# Editing a minibinder against PduJ

The target was the bacterial microcompartment shell protein PduJ.

Target sequence: MNNALGLVETKGLVGAIEAADAMVKSANVQLVGYEKIGSGLITVMVRGDVGAVKAAVDAGSAAASAVGEVKSCHVIPRPHSDVEAILPKSA

Starting binder sequence: SELAFYRRLLRKMVRRIAKKAKGNEKLIRKLIKEGTEEMAKEAKKEGYDPKLANMIKEELLADPKKNIKKLAKRPTPKDYKLLDENN

In silico complex, binder last:
């Protein structure tokens, strides 16, 4: 199950940046990108094995909380294939 | 990536501000404005959205001393699974 999806939603970009950094450095996950949801909310997304994604989300939310507000975090172990179409196409 | 780009520049700017200003709020505010302006210019050169630099500026200026202090803290090994990957 290497296609799990992890999401950390922050209030503000600075928290999102810190979350993304912590997630990719704390576990074997790949940063998919981010989405600006509106009202200053940013969602950072990572993919990988379910265990790695869970570890990444824990680390990312902790890092973001140190500098700002984390609104939510989620782990989706087996996202539907249609989820790929809505993910950001990041550089 | 765009987030990786901004992370790199944000951390570089924050470390410089923390070292140079050492809690002097007036200088911190000045260096935030100058640093994020430079971020916007570099973002344009790389084809990234320079408006994200303004978002960073506004967020940092809400509480400059607290934000720089928080962001300047060195990550601990528990924040990263493999410390050797970070140098």
């Amino acid at each position: 199950m290497n296609n799990a999806l992890g999401l950390v939603e922050t209030k503000g970009l600075v928290g999102a940046i810190e979350a993304a950094d912590a997630m990719v450095k704390s576990a074997n996950v790949q940063l998919v990108g981010y989405e600006k949801i509106g009202s200053g909310l940013i969602t950072v997304m990572v993919r990988g094995d379910v265990g790695a994604v869970k570890a990444a989300v824990d680390a990312g939310s902790a890092a973001a909380s140190a500098v700002g507000e984390v609104k939510s975090c989620h782990v989706i172990p087996r996202p539907h294939s249609d989820v790929e179409a809505i993910l950001p196409k990041s550089a | 990536s765009e987030l990786a780009f901004y992370r790199r520049l944000l951390r570089k700017m924050v470390r410089r501000i923390a070292k140079k200003a050492k809690g002097n709020e007036k200088l911190i505010r000045k260096l935030i404005k100058e640093g994020t302006e430079e971020m916007a210019k570099e973002a344009k050169k790389e084809g990234y959205d320079p408006k994200l630099a303004n978002m960073i500026k506004e967020e940092l200026l809400a509480d400059p001393k607290k934000n720089i202090k928080k962001l300047a803290k060195r990550p601990t090994p528990k924040d990263y699974k493999l410390l050797d990957e970070n140098n």

All structures and binding changes described here were predicted by computation, not observed in an experiment.

## Mutant 1

L3M and L10F, in binder helix 1, scored level with the starting design, which remained the incumbent. L3 had touched target Y34, and the longer methionine also reached I17, A20 and L31. Phenylalanine kept L10's contact with target I17 and added V14. The wider hydrophobic contact brought no predicted gain.

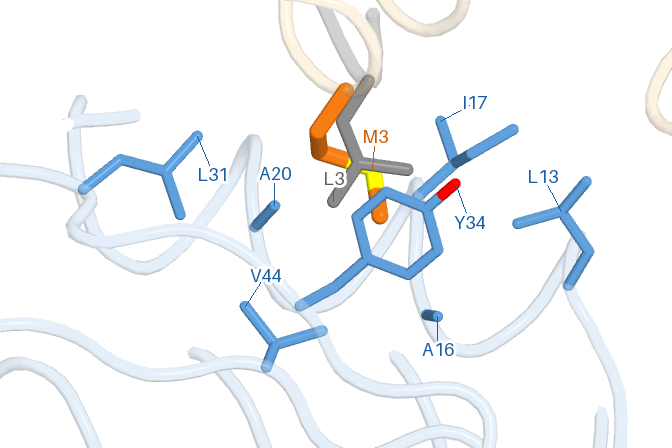
L3M near target I17, A20, L31 and Y34, with the old side chain gray, the new one orange and target residues blue. Each close-up shows one of several predicted models, with close polar atoms joined by dashes; a bond that most other predictions lack is treated as absent in the text.

## Mutant 2

D49Q, M55F, I56R and K81L scored far below the incumbent, and the mutant could not be placed reliably. In binder helix 3, M55 had rested on target L13, and I56 on L13 and V14. Arginine plausibly suited this nonpolar patch poorly, although its effect was not isolated. D49 had only grazed target K36, and K81 had no lasting contact.

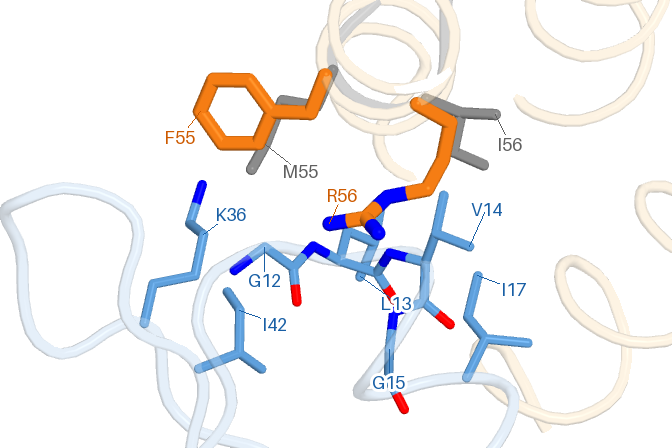
M55F and I56R, overlaid on the incumbent's pose, near target L13, V14, I17 and K36.

## Mutant 3

The calculation strongly disfavored S1L, R7K, L52W and D79S, and gave no dependable pose. R7, in helix 1, had lain against target I17 and formed a salt bridge with D21; L52, in helix 3, had touched target L13. Lysine may have lacked arginine's reach, or tryptophan may have been too bulky. The two loop positions had made little or no contact.

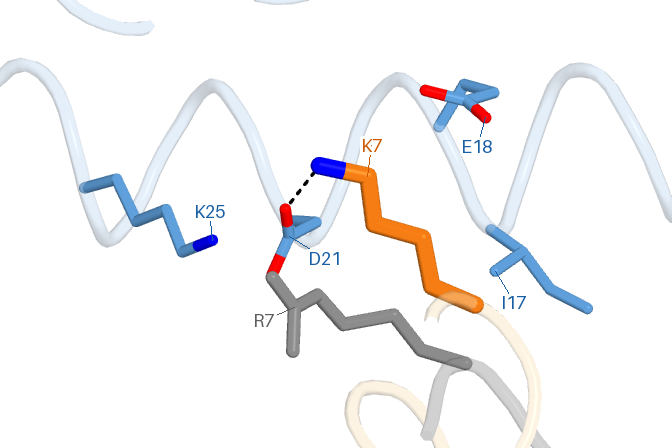
R7K beside target I17, E18, D21 and K25.

## Mutant 4

E2L, Y48M, M55G and D79Y were predicted to be severely damaging, and the binding geometry became uncertain. Leucine's side chain could not replace E2's hydrogen bond to target Y34. Glycine removed the side chain touching target L13 and may have destabilized helix 3. Loop residues Y48 and D79 had not engaged the target consistently.

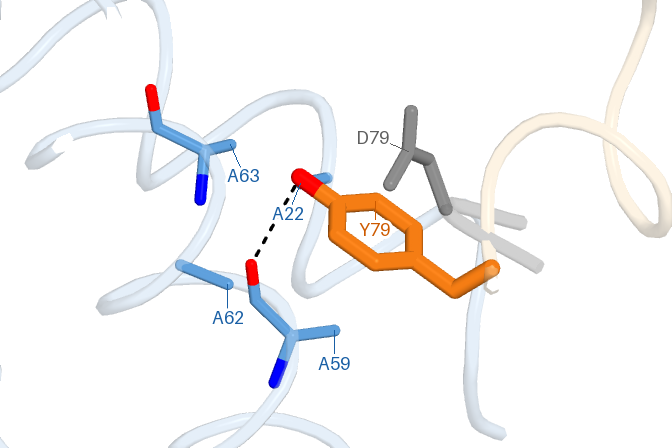
D79Y with target A22, A59, A62 and A63.

## Mutant 5

With L52D and I56F, predicted affinity was lower, and no reliable pose emerged. Both original helix 3 residues had touched target L13, with I56 also meeting target V14. A carboxylate beside this hydrophobic surface, or a ring too large for it, could have explained the decline.

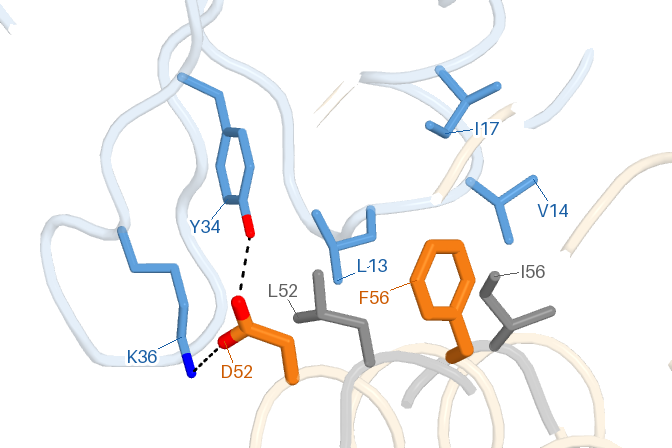
I56F and L52D near target L13, V14, I17 and K36.

## Mutant 6

E37K and E85K scored above the incumbent, and both were carried forward. Neither position, in helix 2 and the terminal loop respectively, held a steady target contact before or after, while binder L71 lost its contact with target E18. The contacts did not explain the gain; the binder's more positive charge was one possible cause.

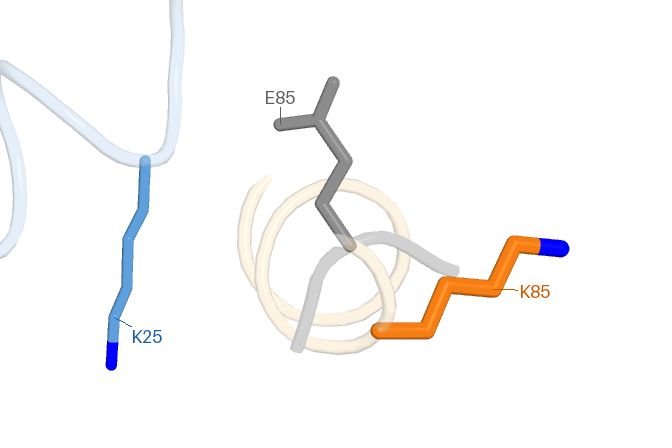
E85K with target K25.

## Mutant 7

R7L and I56A made a design far inferior by the score to the new incumbent, with no trustworthy pose. R7 had by now formed salt bridges with both target E18 and D21, which leucine could not do. Alanine offered less surface than I56 to target L13 and V14. Either loss could have been responsible.

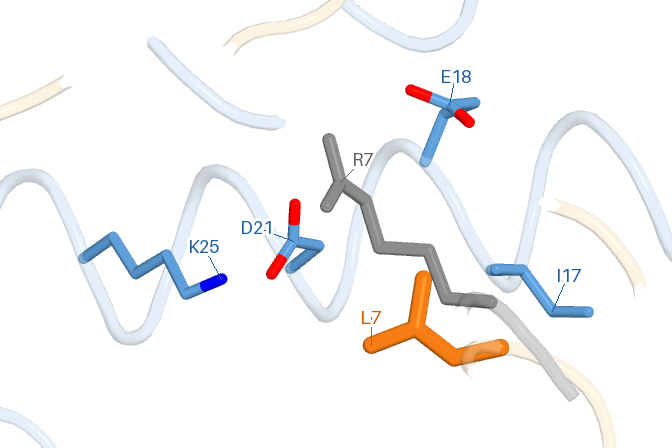
R7L beside target I17, E18, D21 and K25.

## Mutant 8

Predicted affinity was much lower with E59R, K70E, L71F and L83T, and the binder's placement was unresolved. E59, in helix 3, had hydrogen-bonded to the backbone of target L13 and V14. A carboxylate can accept bonds from backbone NH groups, whereas arginine's side chain is a donor. The other edits may also have mattered: K70 and L71, in helix 4, had both contacted target V67, and L83 had touched target K25.

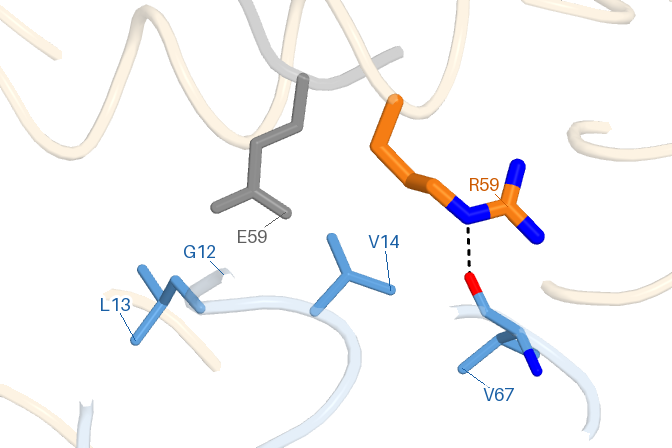
E59R near target G12, L13, V14 and V67.

## Mutant 9

L10I, M55D, L83I and D84L scored below the incumbent. M55 had lain against target L13 and K36; aspartate formed a salt bridge with that lysine but gave up the packing. I10 only brushed target V14, I83 lost contact with target K25, and position 84 stayed off the interface. The salt bridge apparently did not offset the combined losses.

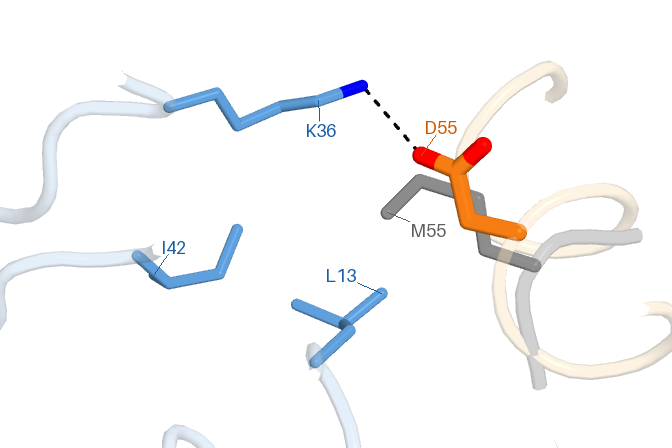
M55D with target L13, K36 and I42.

## Mutant 10

E42K, E59D, P75F and Y80W were strongly favored by the calculation, and this mutant became the incumbent. In helix 4, F75 lay against target E18, where proline had made no lasting contact; removing proline may also have steadied the helix. D59 kept the hydrogen bonds to the backbone of target L13 and V14. Neither K42 nor W80 engaged the target steadily.

Elsewhere, binder I56, L60 and R74 gained contacts with target I17, V14 and A63, respectively, while L10 lost target V14. This mutant alone could not apportion the credit.

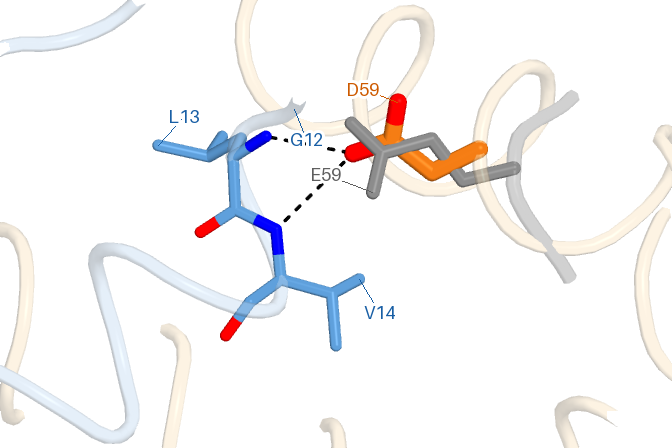
E59D beside target G12, L13 and V14.

## Mutant 11

S1M, E2Y, L60I and F75I scored far below the new incumbent. M1 and Y2 reached target A91, but Y2 exchanged the hydrogen bond to target Y34 for packing. I60 and I75 scarcely reached target V14 and E18, respectively, suggesting that β-branched isoleucine fitted these helical sites less well. New contacts from binder R74 to target E18 and V67 did not compensate.

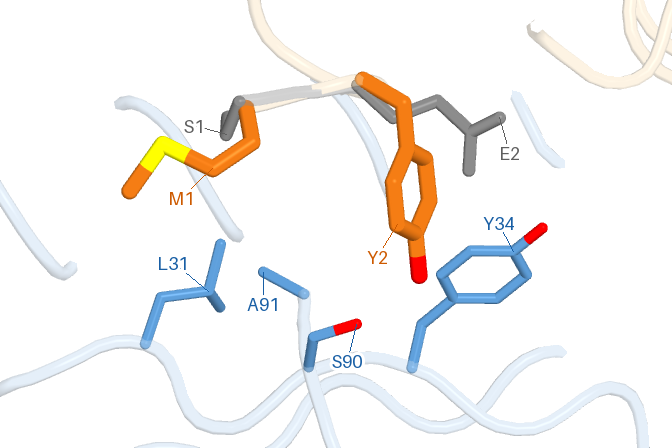
E2Y and S1M near target L31, Y34, S90 and A91.

## Mutant 12

M55E and D59E were predicted to be tolerated, leaving the incumbent in place. E55 traded packing for a salt bridge with target K36, much as D55 had in mutant 9, so that trade was not necessarily costly. E59 preserved the backbone hydrogen bonds. Binder I56 lost target I17, and L60 lost target V14, without an evident penalty.

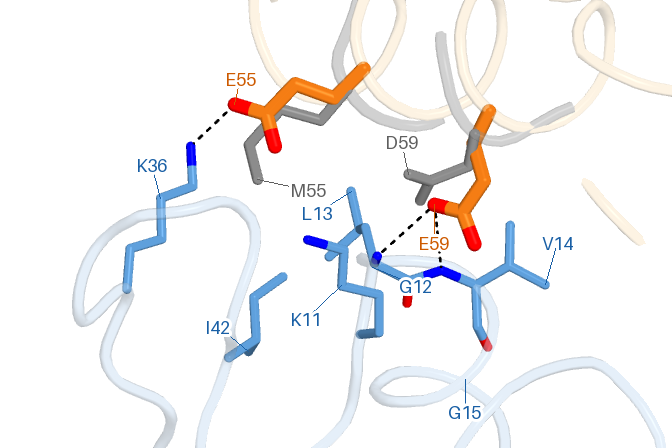
D59E and M55E near target G12, L13, V14 and K36.

## Mutant 13

The reversions D59E and W80Y scored about even with the incumbent and were not kept. E59 again bonded to the backbone of target L13 and V14, and the same I56 and L60 contacts disappeared. Neither aromatic residue at position 80, in helix 5, held a steady contact. D59 and W80 therefore seemed unnecessary for mutant 10's gain.

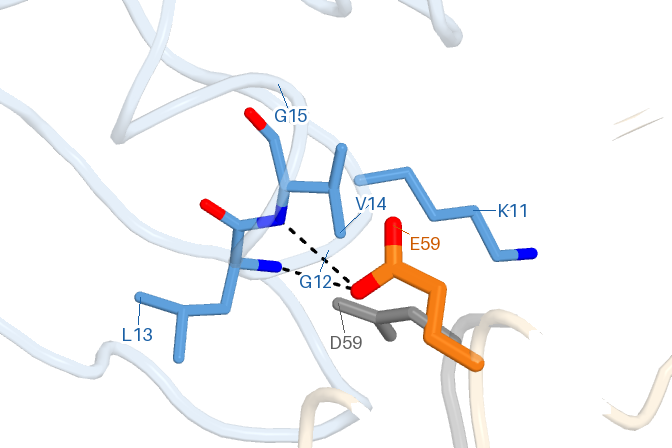
D59E beside target residues K11 through G15.

## Mutant 14

L52S and F75K were predicted to be highly damaging, and the pose shifted. Serine left target L13 to hydrogen-bond with target K36. K75 did not pair with target E18, despite their opposite charges, and merely grazed target K25. Binder R7 also lost its salt bridge to target E18, among other rearrangements. Losing two hydrophobic side chains probably outweighed the new contacts made by binder L10 and D49.

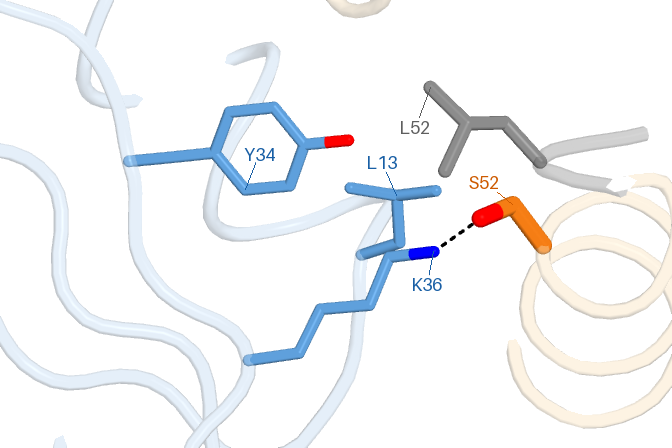
L52S with target L13, Y34 and K36.

## Mutant 15

The mutant carrying R11L, K12R, K85E and N87Q was far inferior by the score. None of these helix 1 and terminal loop positions contacted the target steadily, before or after. Binder R74 even gained a contact with target V67, and D79 a salt bridge with target K25, so the contacts left the decline unexplained. Reduced positive charge was a possible cause, consistent with mutant 6.

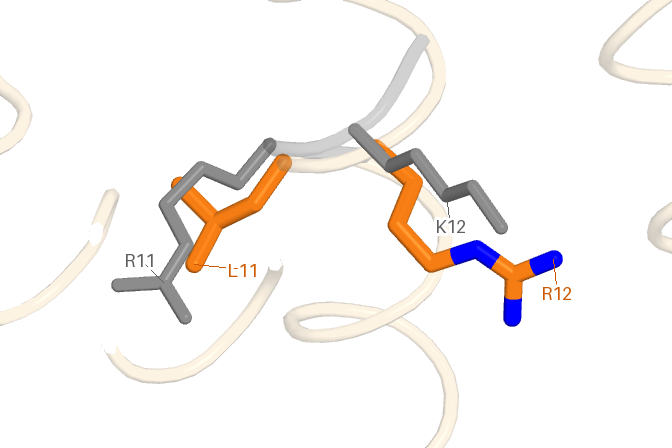
R11L and K12R, with no target residue close enough to draw.

## Mutant 16

K42E and D59E left predicted affinity essentially unchanged, and the incumbent stood. Position 42, in helix 2, stayed off the interface, and E59 retained the backbone hydrogen bonds. The same I56 and L60 contacts vanished again, while binder S1 and E2 reached target A91 and D49 paired with target K36. Positive charge evidently did not help everywhere. With mutant 13, this left P75F as the likeliest source of mutant 10's gain, though it was never tested alone.

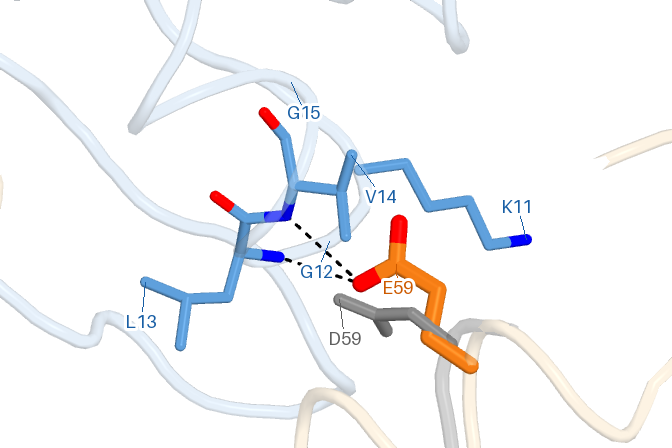
D59E near target K11, G12, L13, V14 and G15.

## The final design and what the predictions favor

Mutant 10 was the best design, carrying E37K, E42K, E59D, P75F, Y80W and E85K. It scored far above the start, and its interface was predicted with confidence.

Final binder sequence: SELAFYRRLLRKMVRRIAKKAKGNEKLIRKLIKEGTKEMAKKAKKEGYDPKLANMIKEDLLADPKKNIKKLAKRFTPKDWKLLDKNN

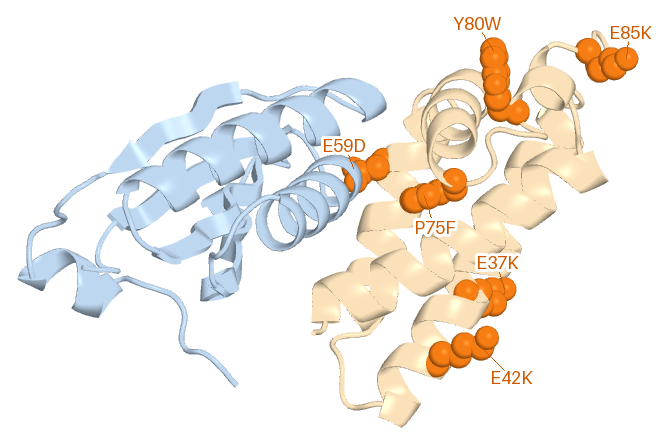
The final complex, with the target pale blue, the binder pale orange and side chains that differ from the start as orange spheres.

The predictions favored a binder that covered target L13, V14 and I17 with aliphatic side chains, notably L52 and I56, while L71 spanned target V14 and V67. Position 59 suited either aspartate or glutamate, bonding to the backbone of target L13 and V14. R7 paired with target E18 and D21, and R74 and the aromatic F75 also engaged target E18. E2 supplied a hydrogen bond to target Y34. Positions 3 and 10 tolerated methionine and phenylalanine, respectively, and position 55 accepted glutamate.

The calculation disfavored mutants that replaced R7 or F75, put polar, small or aromatic residues at 52 or 56, or reversed the charge at 59. Because every mutant combined edits, each of these preferences remained an inference.